Mutating an antibody Fv against a Lactiplantibacillus cation transporter domain

The target was a Lactiplantibacillus protein containing a cation transporter dimerization domain, and the sequence used may cover just one domain.

Target sequence: MQLINYSDPKVEKNYINTIQQIDGVNQVNAIDVQYSGSLVALSLVIAVSPRMTVAASFQLSERIEQVMRNQYGIIDTKVMFMPQT

Starting antibody, heavy and light variable domains: VH: QVQLVQSGAEVKKPGASVKVSCRASGYTFTDHPISWVRQAPGQGLEWMGWIEPGSGRTDYSQKLQGRVTMTTDTSTNTVYMELRTLQSDDTAVYYCAREVGVTGGYDDDYTIDVWGQGTTVTVSS VL: DVVMTQSPLSLPVTLGQPASISCRSSQSLLSNGGKYSLNWFQQGPGQSPRRLIYKVSKRSSGVPDRFSGSGSGTDFTLKISRVEAEDVGVYYCMQMVGSSTTFGGGTKVEIK

A model of the two together, with the target as the first chain:
Amino acid sequence: MQLINYSDPKVEKNYINTIQQIDGVNQVNAIDVQYSGSLVALSLVIAVSPRMTVAASFQLSERIEQVMRNQYGIIDTKVMFMPQT
Amino acid sequence: QVQLVQSGAEVKKPGASVKVSCRASGYTFTDHPISWVRQAPGQGLEWMGWIEPGSGRTDYSQKLQGRVTMTTDTSTNTVYMELRTLQSDDTAVYYCAREVGVTGGYDDDYTIDVWGQGTTVTVSS
Amino acid sequence: DVVMTQSPLSLPVTLGQPASISCRSSQSLLSNGGKYSLNWFQQGPGQSPRRLIYKVSKRSSGVPDRFSGSGSGTDFTLKISRVEAEDVGVYYCMQMVGSSTTFGGGTKVEIK
């Protein structure tokens, strides 16, 4: 199975809008959507409050994964955090 | 019961440094950043900076950048604030204070809910 | 940086009468979460500050209901419906939007 690195800008915009409504997410700074057949894998760079602890950011990543699973059926979401400047 | 207990009063000469400790208890130390705030005699509150205990990440006020260093010891649940090159206008009460998210957990907005008792630092010749 | 301006600087009040303290910010305090990061603290003589109000209008545990907070945008108010003797001290507003933290200059409340 080959991964196809094609993304629909409308689909990416929908994902970004959904994620940016989650409490604690200040901005989606980067999104990469990879397809393998019908499977979707997300990689995200998320801006958060500089005051957010590492422990809280881990809990936020689990919340993002849950939201994307529930709304879009996406089970492979990876999140990297950075402080918003 | 959440508590922040600070080290005792200090008298320093101009040019010296001071290191104030703040020991936390009653909560998980690495879950909350600690702010430092000072108050000169008869004056208002001035924010100095904050530190995240688990990561050691810091952010300092522009006024104090280069003169202040904050550190932690997670084995003793203690935050330290060091202010270098002291002058007489650094005479103040220095407070540590616990930051929390306004709705708990991961949040966009933060507040201060608990203050230490304060540490008086006097800088005089 | 965000400048917080309180008025009045000194507020002599008569026991049992209302008091009102204003806090104005140099820019909107609205966060990405749609909340205002505006807090009020009281500092009694010789004491550490204690939080009265957070999130504009939420009272901290143990704070009497004679204290109320309101406001939006750049204009915020702390009200004491009936001032009591223990209310003397200095009141500070504070904002914590993003990485910024600034206090107002303080309002000294005293009984006349």

The site centered on the target loop S49 to T53 and the helical residues after it, out to R63, with D23 to N26 and Q84 alongside. Residues are numbered sequentially along each chain, not by an antibody scheme. All structures and binding changes here were computed, and none was measured in the lab. Each mutant was built on, and compared with, the best design so far, called the parent sequence.

1. Heavy E52, in CDR-H2, lay against target T53 and hydrogen-bonded to the backbone of V54. Computationally, the antibody carrying E to D at position 52 bound favorably compared with the parent sequence. D52 kept these interactions, while heavy T30, D31 and S55 gained contacts with target T53, Q59 and V54, respectively. The shorter acid probably let the neighboring loops settle closer. The mutation was carried forward.

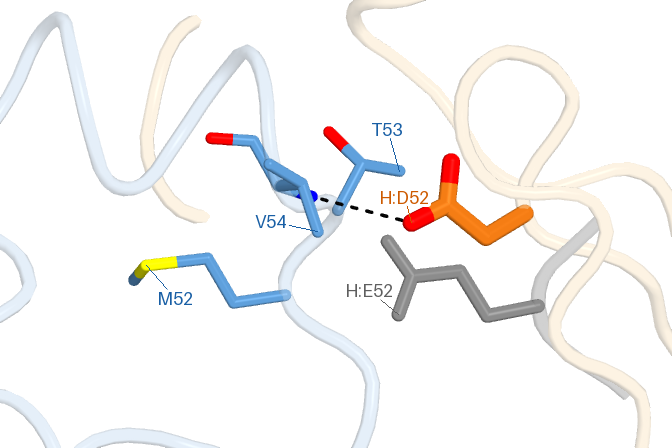
Heavy E to D at position 52 beside target M52, T53 and V54, with the old side chain gray, the new one orange and target residues blue. The close-ups each come from a single predicted structure, whose polar contacts are dashed; some don't hold up in repeat predictions, and the text doesn't count them.

2. Heavy D107, in CDR-H3, had no consistent contact with the target and was changed to S. For predicted binding, D to S at position 107 was beneficial. S107 only grazed target G24, S49 and M52, but heavy D108 gained a hydrogen bond to the G24 backbone, despite nearing the like-charged target D23. Removing a charge from this acidic loop may have helped it settle. This mutant became the parent sequence.

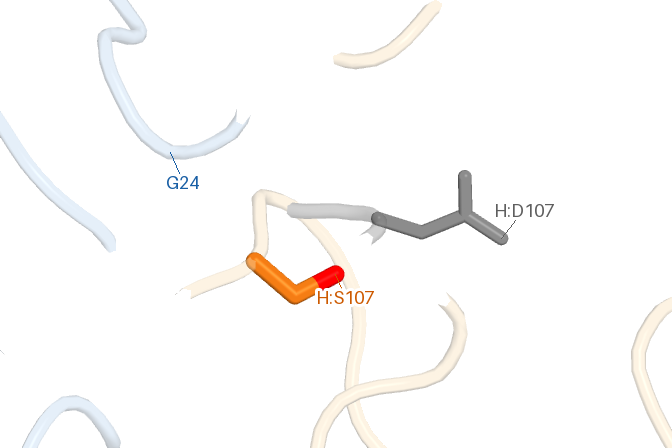
Heavy D to S at position 107 near target G24, with the old antibody laid onto the new pose.

3. Light T101, in CDR-L3, hydrogen-bonded to target R51. The mutant with T to D at position 101 looked like a large step backward in the prediction. D101 formed a salt bridge with R51, but heavy D108 lost its bond to target G24. Heavy E99 already paired with R51, so another acid may have cost more to bury than it returned.

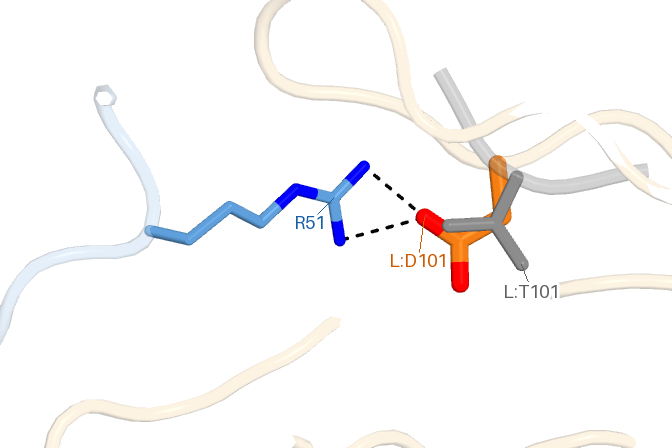
Light T to D at position 101, with target R51.

4. Light T101, with its hydrogen bond to target R51, was next changed to I. Computationally, this mutant bound unfavorably compared with the parent sequence. I101 touched R51 without hydrogen-bonding to it, and the bonds from heavy D31 to target T53 and heavy D108 to target G24 disappeared. Since both an acid and a hydrocarbon fared worse, a small, neutral hydroxyl seemed to suit this position.

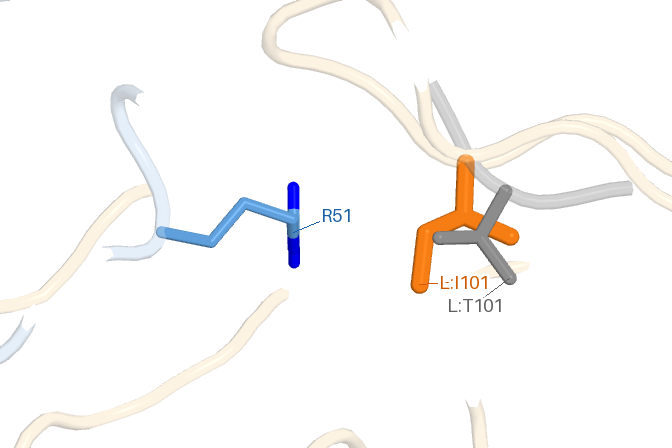
Light T to I at position 101, with target R51.

5. This mutant combined heavy D to N at position 52 with light G to A at position 98. D52 had contacted target T53 and the V54 backbone, and G98 had hydrogen-bonded through its backbone to target R51. For predicted binding, the pair was strongly detrimental. N52 bonded instead to the backbone of target R51 and M52, A98 scarcely reached R51, and heavy R57 lost its bond to target P50. Either mutation could have upset the polar network.

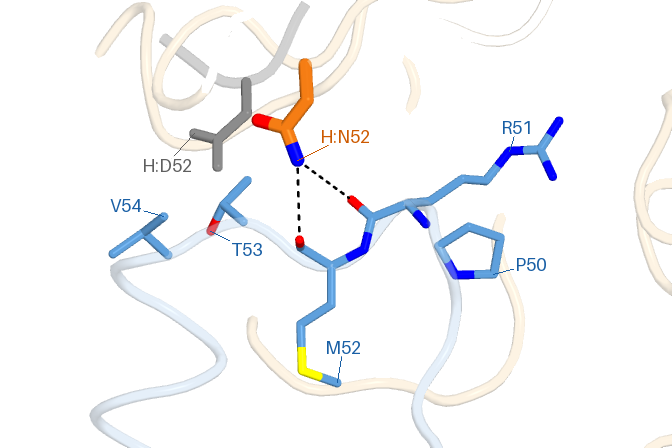
Heavy D to N at position 52, with target P50 through V54.

6. Heavy S to Y at position 107 was paired with light M to Y at position 96. S107 had brushed target G24, S49 and M52, while M96 had rested against target R51. In the model, the mutant looked like a major step backward. It could not be placed reliably on the target, so no new contacts could be read. Crowding by either ring was plausible but unproven.

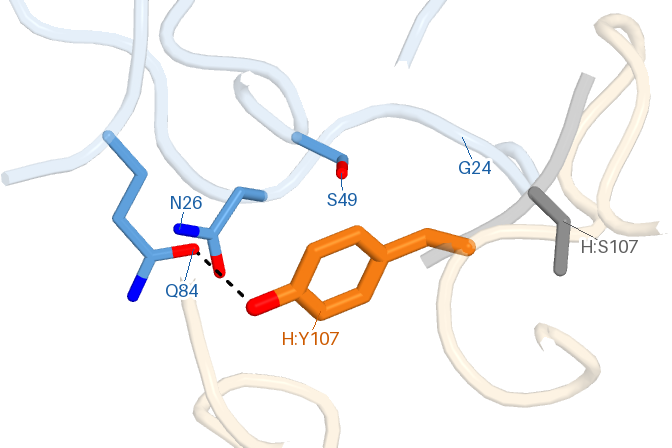
Heavy S to Y at position 107, with target G24, N26, S49 and Q84.

7. Heavy H32, in CDR-H1, made only glancing contact with target T53. Computationally, the antibody carrying H to S at position 32 bound comparably to the parent sequence. S32 was just as peripheral, suggesting that the ring had contributed little. The parent sequence kept H32.

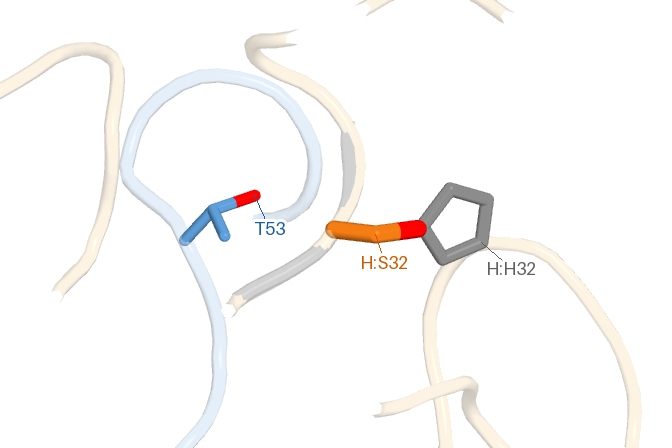
Heavy H to S at position 32, with target T53.

8. Light G98, whose backbone bonded to target R51, was changed to Y. For predicted binding, G to Y at position 98 was detrimental. Y98 merely skimmed R51, and the backbone bond was gone, as it had been with alanine. Glycine may have allowed a CDR-L3 shape that side chains hindered.

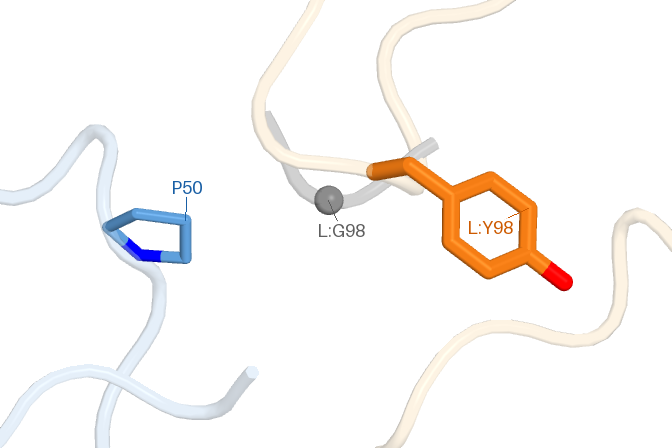
Light G to Y at position 98, with target P50.

9. Heavy D52, which met target T53 and bonded to the V54 backbone, was changed to S alone. The mutant looked like a large step backward in the prediction. S52 hardly reached T53 and made no bond to V54. That residue lies at the start of a helix, where exposed backbone NH groups favor a carboxylate, which may explain why D and E both held the bond while N and S did not.

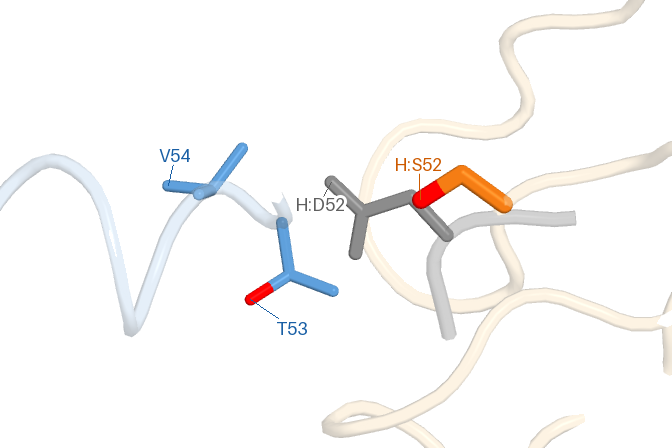
Heavy D to S at position 52, with target T53 and V54.

10. The same contacts with target T53 and V54 were at stake in heavy D to W at position 52. Computationally, this mutant bound very unfavorably compared with the parent sequence. The model found no dependable binding arrangement. Tryptophan probably overfilled the space as well as removing the carboxylate.

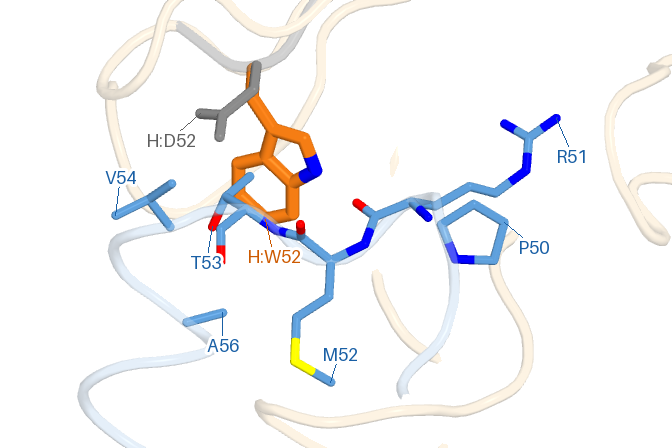
Heavy D to W at position 52, laid onto the earlier pose, with target P50 through V54 and A56.

11. Heavy Y110, in CDR-H3, lay against target S49 and R51. For predicted binding, Y to G at position 110 was strongly detrimental. G110 made no lasting contact, and heavy Y106 lost its packing against target Q59 and L60. The ring apparently both covered the target loop and helped hold CDR-H3 in place.

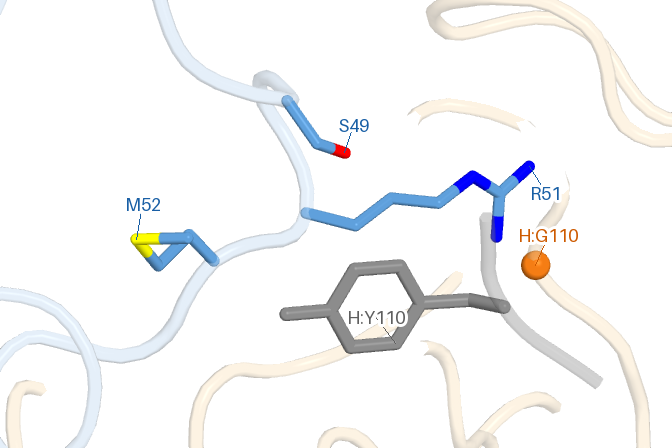
Heavy Y to G at position 110, with target S49, R51 and M52.

12. Heavy D to F at position 31 came with heavy P to L at position 33, both in CDR-H1. D31 had hydrogen-bonded to target Q59 and, through its backbone, to T53, which P33 also touched. In the model, the mutant looked like an improvement. F31 kept the backbone bond and lay against target A55 and Q59, L33 spanned target R51 and T53, and heavy Y110 gained contact with target M52. Added nonpolar packing likely outweighed the lost bond to Q59, though neither mutation was tested alone. Both entered the parent sequence.

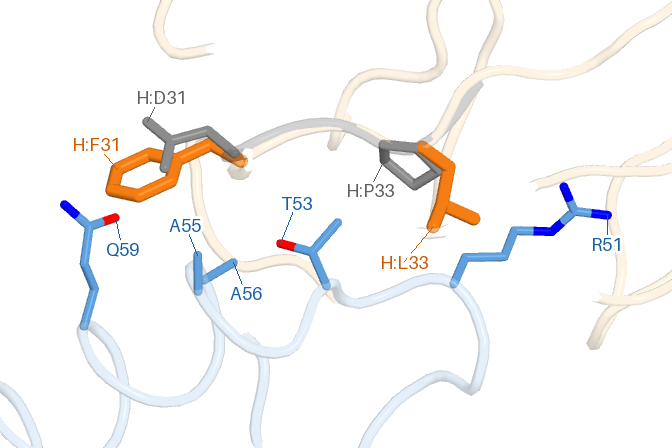
Heavy D to F at position 31 and P to L at position 33, with target R51, T53, A55, A56 and Q59.

13. Heavy T to N at position 103 was combined with heavy Y to L at position 110. T103 had grazed target D23, and Y110 had covered target S49, R51 and M52. Computationally, the mutant bound far less favorably than the parent sequence. N103 made fuller contact with D23, but L110 reached only R51, and heavy Y106 lost target R63. Losing the ring was the likelier cause, given the glycine result, although N103 could have contributed.

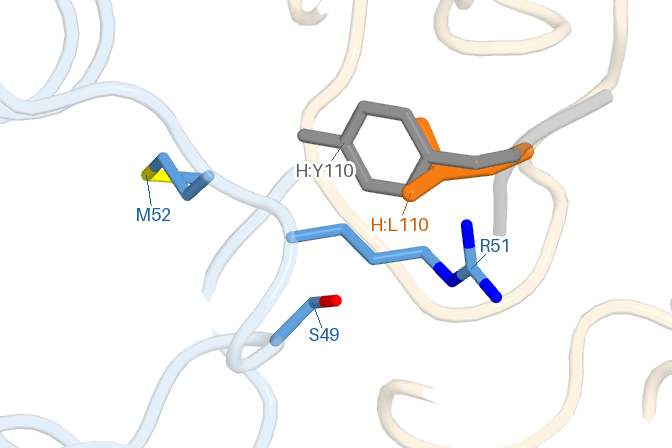
Heavy Y to L at position 110, with target S49, R51 and M52.

14. Light G33, in CDR-L1, had no regular contact with the target. For predicted binding, G to K at position 33 was neutral. K33 hydrogen-bonded to the backbone of target Q20 and V25 and touched N26. Such bonds at the rim may only have replaced bonds to water. The mutation was not kept.

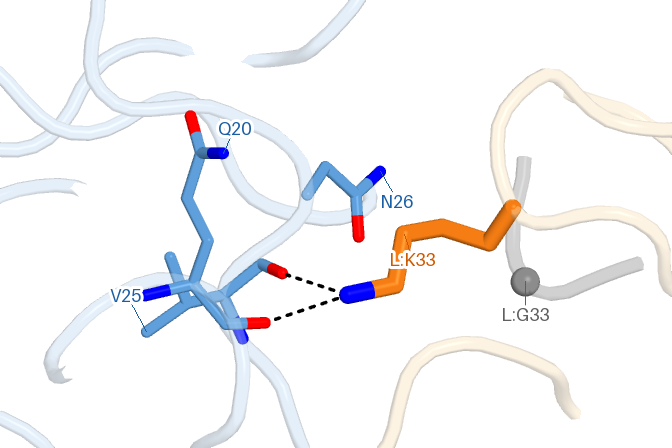
Light G to K at position 33, with target Q20, V25 and N26.

15. Light M96, in CDR-L3, rested against target R51. The mutant with M to S at position 96 looked like a wash in the prediction. S96 bonded to R51 through its backbone, while light S99 lost its own backbone bond to that residue. The exchange appeared to be even, and M96 stayed.

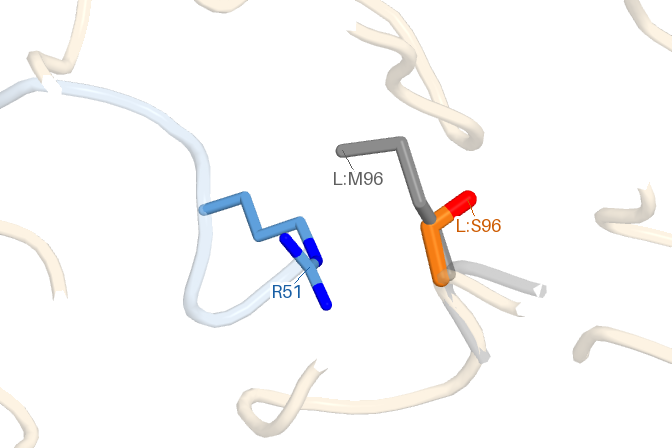
Light M to S at position 96, with target R51.

16. Light G to K at position 33 and light M to S at position 96 were then combined, replacing a residue without steady contacts and one lying against target R51. Computationally, this mutant bound comparably to the parent sequence. K33 again bonded to target Q20 and V25, and S96 again took over from light S99 at R51. The neutral mutations showed no sign of cooperating, and neither was kept.

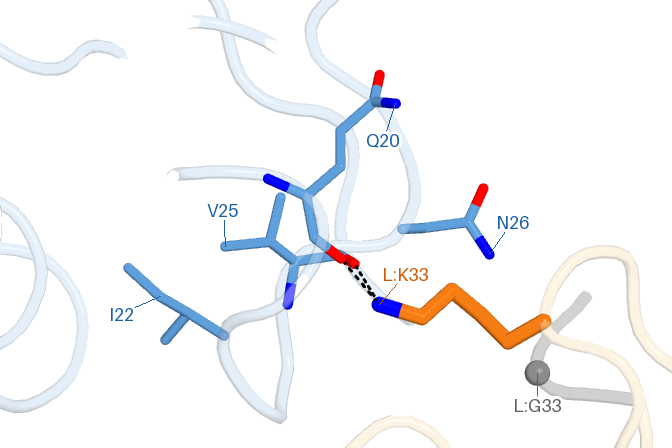
Light G to K at position 33, with target Q20, I22, V25 and N26.

17. Heavy S to T at position 107 accompanied heavy Y to R at position 110. S107 had brushed target G24, S49 and M52, and Y110 had lain across S49, R51 and M52. For predicted binding, the pair was strongly detrimental. No trustworthy pose emerged. Replacing the ring with a positive charge beside target R51 was a plausible cause, but the effect of T107 could not be separated.

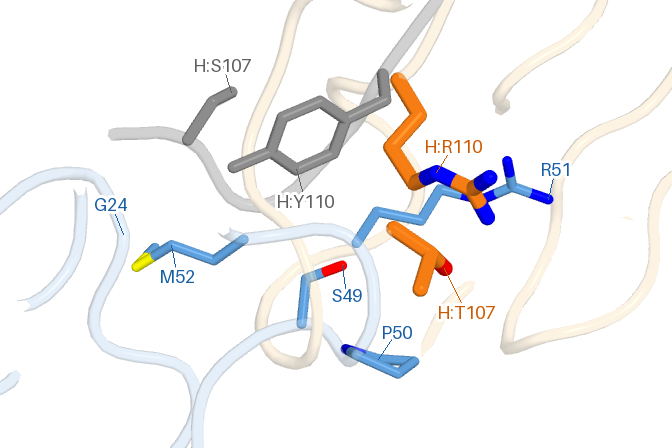
Heavy Y to R at position 110 and S to T at position 107, laid onto the earlier pose, with target G24 and S49 through M52.

The best design was mutant 12, carrying heavy D to F at position 31, P to L at position 33, E to D at position 52 and D to S at position 107, with the light chain unchanged. Its interface was modelled with confidence, and it was predicted to bind far better than the starting antibody.

Final sequence: VH: QVQLVQSGAEVKKPGASVKVSCRASGYTFTFHLISWVRQAPGQGLEWMGWIDPGSGRTDYSQKLQGRVTMTTDTSTNTVYMELRTLQSDDTAVYYCAREVGVTGGYSDDYTIDVWGQGTTVTVSS VL: DVVMTQSPLSLPVTLGQPASISCRSSQSLLSNGGKYSLNWFQQGPGQSPRRLIYKVSKRSSGVPDRFSGSGSGTDFTLKISRVEAEDVGVYYCMQMVGSSTTFGGGTKVEIK

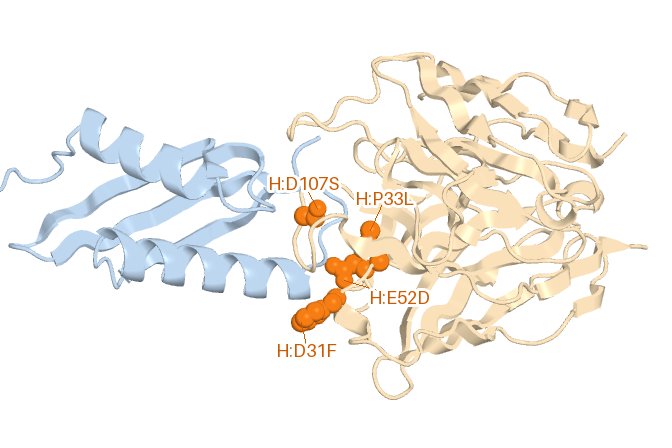
The final complex, with the target pale blue, the antibody pale orange and the side chains that differ from the start as orange spheres.

The predictions favored a binder that enclosed target R51, with a salt bridge from heavy E99, a neutral hydroxyl at light 101, backbone bonds from light 98 to 100, glycine at light 98 and a tyrosine ring at heavy 110. They favored a short acid at heavy 52 for the V54 backbone, nonpolar side chains at heavy 31 and 33 taken together, and serine over aspartate at heavy 107. Heavy R57 held the backbone of target P50 and M52, and heavy Y106 covered the helix at Q59, L60 and R63, though neither was mutated. Heavy 32 and light 33 and 96 tolerated the single changes tried without predicted gain. The predictions argued against an acid or a nonpolar side chain at light 101, bulk at light 98, and losing either the carboxylate at heavy 52 or the ring at heavy 110.